The target was an SCP2 domain-containing protein from Bacillaceae.

Target sequence: MRESIELFANEVGGKAHILQLIKKLDLCLKLESEKEEVYLVFKGGRVELLTSNLNSQFQITIKGSEASIAGLLKGEFKLRQGLRWGYYTVEDGPFRDLLVLESIFYLARPLSA

Starting minibinder sequence: QSRIAKLDGKKVTKEQLYKEVYRLGKLLKKAFGDSDAIVQEWVNFFIDTVNEADEDSHDEMQEAVEMLEIFEDIL

Modelled complex:
Amino acid sequence: MRESIELFANEVGGKAHILQLIKKLDLCLKLESEKEEVYLVFKGGRVELLTSNLNSQFQITIKGSEASIAGLLKGEFKLRQGLRWGYYTVEDGPFRDLLVLESIFYLARPLSA
Amino acid sequence: QSRIAKLDGKKVTKEQLYKEVYRLGKLLKKAFGDSDAIVQEWVNFFIDTVNEADEDSHDEMQEAVEMLEIFEDIL
Repeated sequence: MRESIELFANEVGGKAHILQLIKKLDLCLKLESEKEEVYLVFKGGRVELLTSNLNSQFQITIKGSEASIAGLLKGEFKLRQGLRWGYYTVEDGPFRDLLVLESIFYLARPLSA
Repeated sequence: QSRIAKLDGKKVTKEQLYKEVYRLGKLLKKAFGDSDAIVQEWVNFFIDTVNEADEDSHDEMQEAVEMLEIFEDIL
């Protein structure tokens, strides 16, 4: 799961058009798997990985297997497709922010193919 | 004023949304015209967004409107 997050962070740093979407976000995303929970913080046009959140100020929670969350982060499918397929559940959060996240994960995939 | 924002809460057809996708494609070309791959990828993403909505579902059509509105805002 963390390897997929690191790949995602590296890919978005090199794509100015994706950074425009990231600028739309001010949120903490909780990614919860069977093994661990990690946090992606989108703030100030940047994304950071945190392994603990002392404030518990997250707006969206995605809960599923490591494999399903990794596939989402790699842009292998759209967020709402994975939700429809039962790969994970999505809890809380403004729907608009979920749509922005969907766009970012899908369009930031390493090779536009 | 955003054109796509004016569709919020209204009944929309896929024909109307495809017209907005065409317009957004022109805006993308203007903004990122040096990269045809980026323009094509985003246009395909917009087309998929409209195709995947159930036209008989007001909620799904409004979700498609909201997605396109997000991109209109950055263009």

Every structure and binding outcome described here was computed, and none was measured.

The verdict on the first candidate, I74D, was greatly reduced predicted binding. I74, in binder helix 4, had rested against target L21 and K24. Aspartate formed a salt bridge with K24 but gave up L21, and binder F71 lost its packing as well. The new charge pair apparently could not repay the lost nonpolar contact.

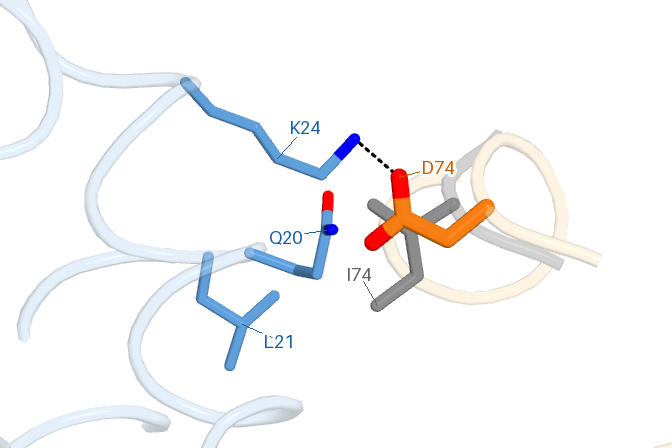
I74D, with the old side chain in gray, the new one in orange and target Q20, L21 and K24 in blue. Each close-up shows one of several predicted models, with close polar atoms joined by dashes; the text follows the consensus of the predictions, so the two can differ.

W42M, compared with the template (the best design so far), produced roughly equivalent predicted binding. In helix 3, tryptophan had touched target H17, L21 and L107. Methionine kept only H17, while binder F32 gained target A16. The large ring thus seemed dispensable, but the swap was not carried forward.

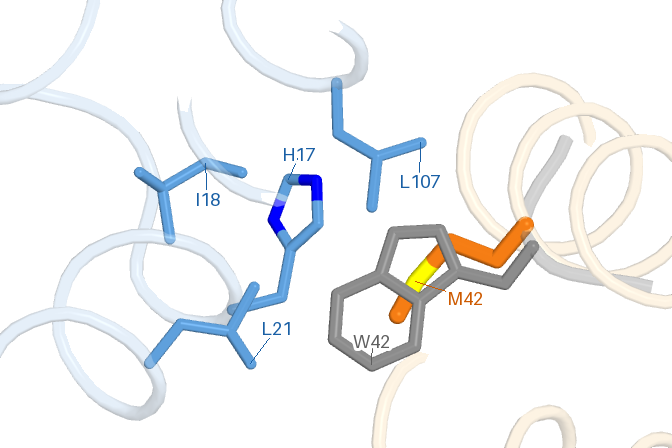
W42M beside target H17, I18, L21 and L107.

What M67Y did was lower the modelled affinity sharply. Tyrosine kept this helix 4 position's contact with target L99, reached R80 and hydrogen-bonded to E102. However, binder D48 lost its salt bridge to target K78, and binder E66 shifted from target R96 to F95. The bulkier side chain may have unsettled the surrounding interface.

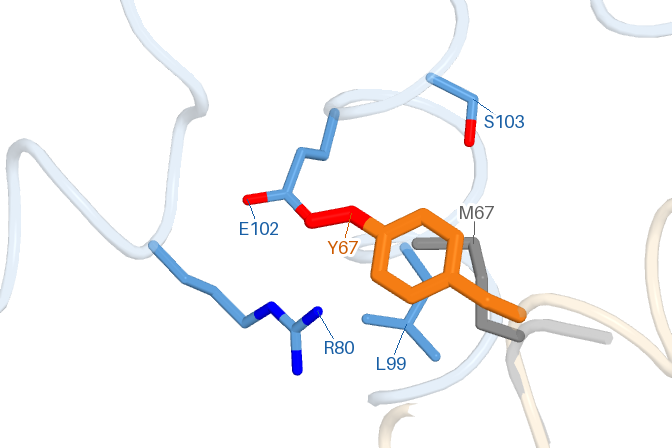
M67Y with target R80, L99, E102 and S103.

I70W appeared to leave predicted affinity far lower. Isoleucine in helix 4 had fitted against target R96, L99 and V100, whereas tryptophan met L21 and V100. Binder E66 also lost target L99, and binder D73 and I74 both lost target K24, suggesting that the ring was too large for the site.

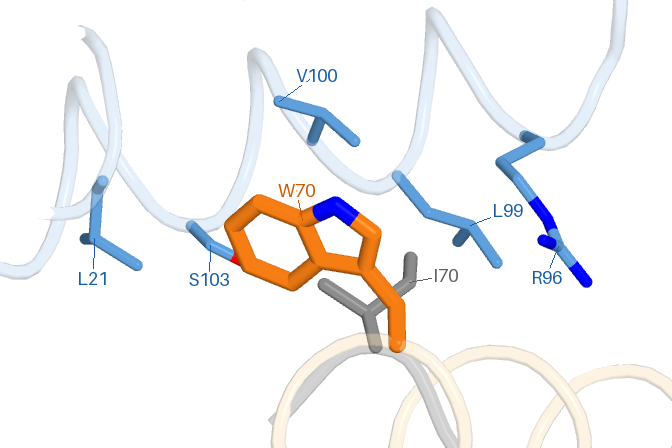
I70W among target L21, R96, L99, V100 and S103.

As for I70E, it greatly weakened computed affinity. This candidate could not be placed reliably on the target, so its contacts were unknown. A plausible cause was the cost of burying a charge where isoleucine had covered target L99 and V100.

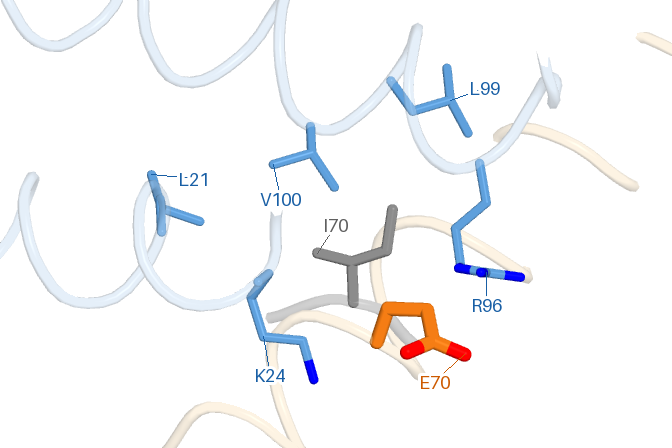
I70E, laid onto the earlier design's pose, with target L21, K24, R96, L99 and V100.

E41D/E69D improved predicted binding and became the template. In helix 3, the shorter D41 retained the salt bridge to target R109 and touched L111 instead of L107. In helix 4, position 69 went from having no steady partner to pairing with target R96, as binder E66 now also did. Better charge pairing may have helped, though neither swap was tested alone.

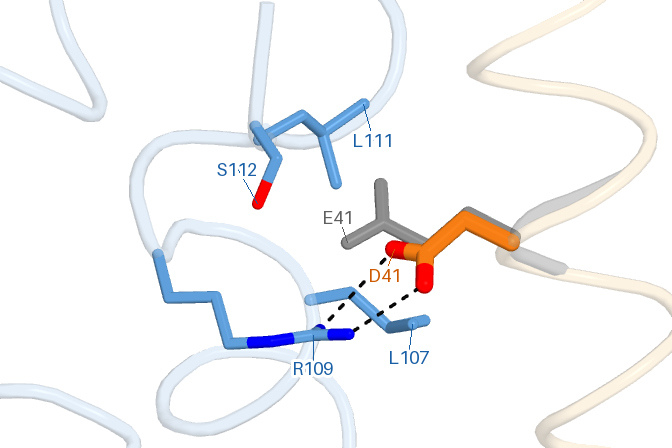
E41D near target L107, R109, L111 and S112.

The verdict on D41W/M67T was much poorer predicted binding. The swaps removed the acid that paired with target R109 and shortened the side chain that lay on target L99. No dependable bound arrangement emerged, so the loss could not be traced to particular contacts or to either swap.

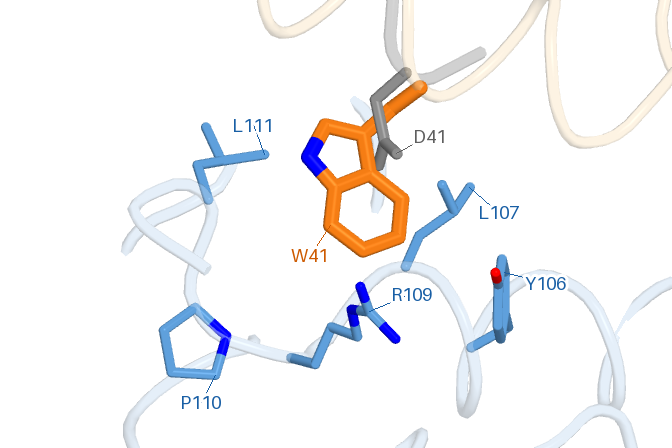
D41W with target Y106, L107, R109, P110 and L111.

Set against the template, D34L gave tighter modelled binding and was carried forward. Aspartate in this binder loop had made no lasting target contact, but leucine settled against target H17. Binder F32 also reached target Q20, although binder W42 and I70 lost target L21 and K24, respectively. A nonpolar side chain probably offered the histidine ring a better surface to lie against.

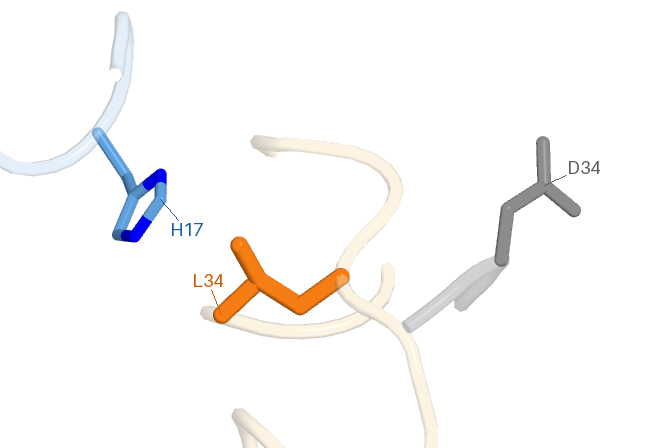
D34L beside target H17, with the old binder laid onto the new pose.

The effect of I74H was to lower predicted affinity. In the template, I74 contacted target Q20, L21 and K24, and histidine kept only the first two. Among other shifts, binder F71 parted from target L21 and S103. As with aspartate, a more polar residue here seemed to disturb the neighboring hydrophobic packing.

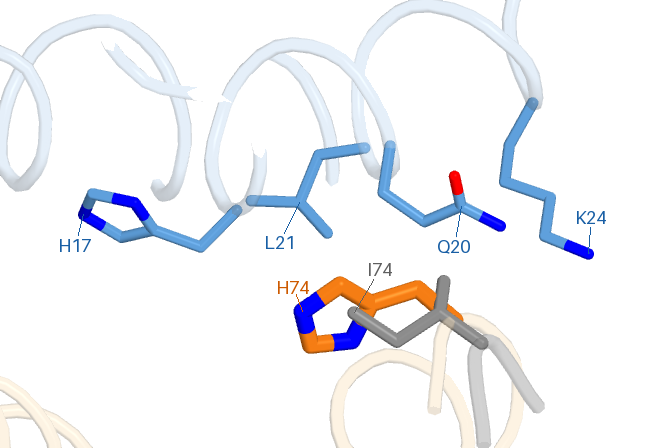
I74H with target H17, Q20, L21 and K24.

F45W/F71T seemed to leave computed affinity much lower. At position 45 in helix 3, tryptophan held on to target K78, S103 and Y106 but exchanged L107 for E102. In helix 4, threonine kept none of F71's contacts with target L21, S103 and L107. Uncovering that largely nonpolar patch was a likely cost, although the two swaps' shares could not be separated.

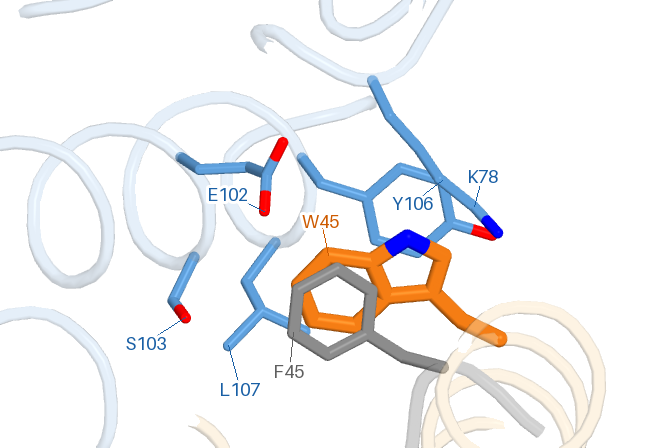
F45W among target K78, E102, S103, Y106 and L107.

In the case of E66F, predicted affinity fell steeply. Phenylalanine in helix 4 still lay against target R96 and L99 and added F95, but it could not keep glutamate's salt bridge to R96. Binder D73 picked up that arginine instead. The acid at position 66 appeared to be worth more than extra aromatic contact.

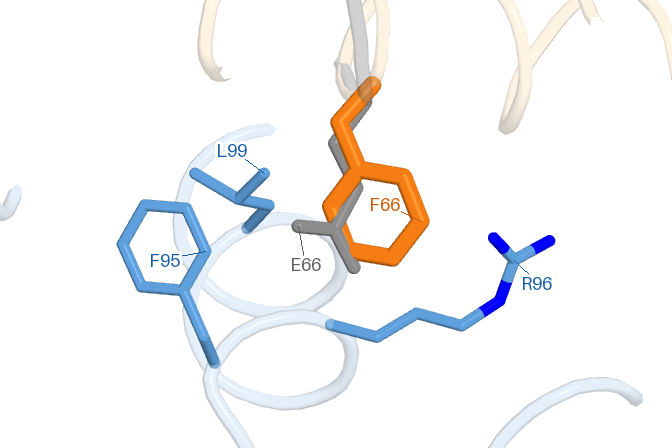
E66F beside target F95, R96 and L99.

D41P weakened modelled binding. The salt bridge to target R109 and the contact with L111 gave way to a glancing touch on L107, and binder F71 lost its packing. Proline lacks both a charge and a backbone amide hydrogen, so it may have strained helix 3 as well as removing the ion pair.

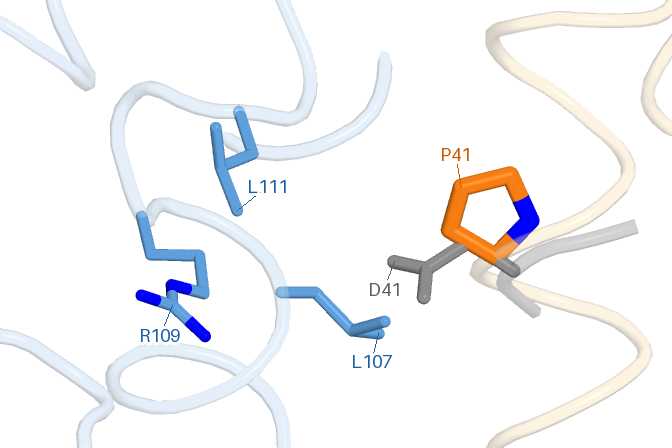
D41P near target L107, R109 and L111.

For F45Y/D73E, the verdict was reduced predicted binding. Y45 preserved phenylalanine's packing and added hydrogen bonds to target E102 and S103. E73, in helix 4, bridged to target R96 as well as its former partner K24, while binder I38 lost target H17. These mostly added contacts did not explain the decline, though stripping water from the tyrosine hydroxyl might have been costly.

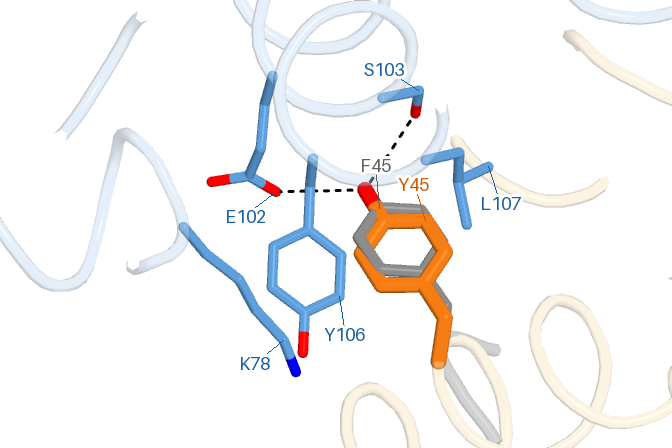
F45Y with target K78, E102, S103, Y106 and L107.

Relative to the template, A37M/F71V produced looser predicted binding. Methionine lay against target L111, which alanine in helix 3 had only grazed, but valine lost F71's hold on target L21, S103 and L107. Both candidates with a smaller residue at position 71 therefore fared worse, hinting that the ring mattered, although each carried a second swap.

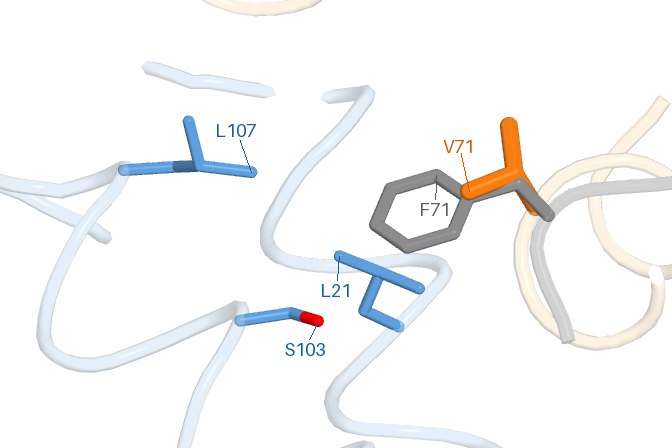
F71V beside target L21, S103 and L107.

What W42M did on the current template was raise predicted affinity, and the swap was adopted. Tryptophan had leaned on target H17 and L107, which methionine only brushed. Binder F32 gained target A16, and target H17 gained binder I74 while losing binder I38. The smaller residue may have let its neighbors settle differently. Because the same swap had been neutral in the starting design, its benefit seemed to depend on the swaps adopted since.

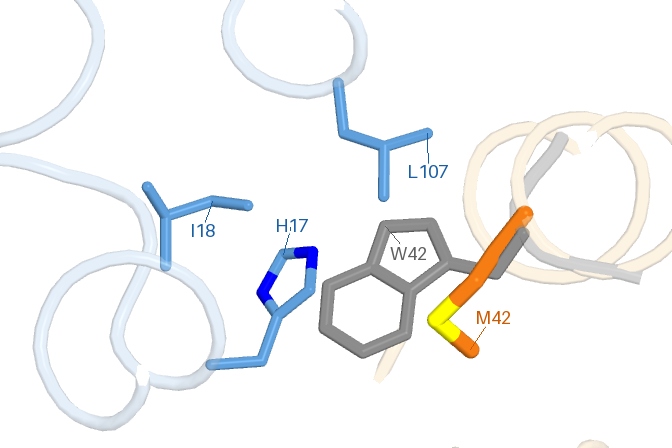
W42M with target H17, I18 and L107.

F32N appeared to leave modelled affinity lower. Phenylalanine in helix 2 had covered target A16, H17 and Q20, whereas asparagine found no steady partner. Binder I38 and M42 regained some contact, but binder F71 lost its packing. A small polar side chain was evidently a poor substitute for the ring.

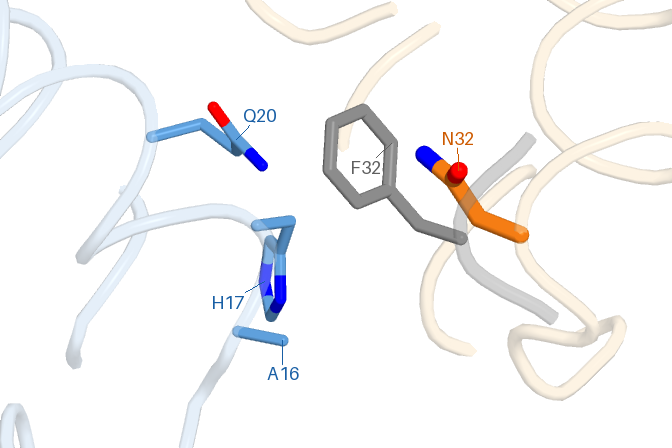
F32N near target A16, H17 and Q20.

The best design overall carried D34L/E41D/W42M/E69D. It was predicted to bind far better than the starting design, and its interface was modelled with confidence.

Final sequence: QSRIAKLDGKKVTKEQLYKEVYRLGKLLKKAFGLSDAIVQDMVNFFIDTVNEADEDSHDEMQEAVEMLDIFEDIL

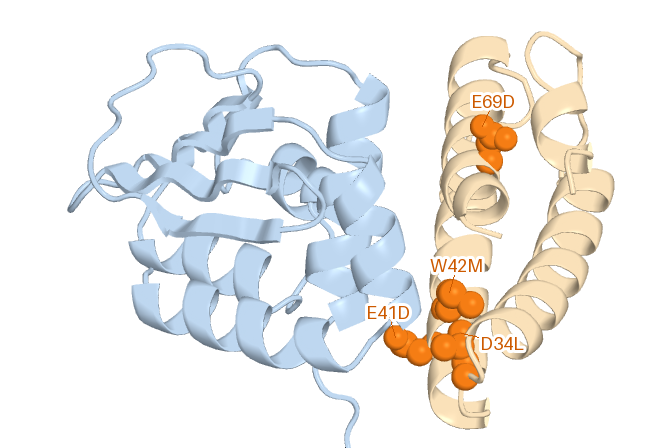
The whole final complex, with the target in pale blue, the binder in pale orange and the side chains that differ from the start as orange spheres.

Taken together, the predictions favored a closely fitted hydrophobic center. Binder F45 lay against target S103, Y106 and L107, while binder M67, I70, F71 and I74 together covered target L21, L99, V100 and L107. Phenylalanine suited positions 45 and 71, although these were varied only in paired swaps, and medium-sized nonpolar side chains suited 67, 70 and 74. Around target H17, the preferred binder residues were aromatic F32, aliphatic L34 and, once the other swaps were in place, flexible M42.

Around that center, the predictions favored acids facing the target's basic residues. Binder D41 paired with target R109, binder D48 and E52 with target K78, binder E63 with target R80, binder E66 and D69 with target R96, and binder D73 with target K24, though positions 48, 52 and 63 were never varied. The predictions disfavored polar or charged side chains at binder positions 32, 70 and 74, bulky rings at 67 and 70, small residues at 71, and removal of the acid at 41 or 66. Extra hydrogen bonds or salt bridges did not by themselves ensure better predicted binding.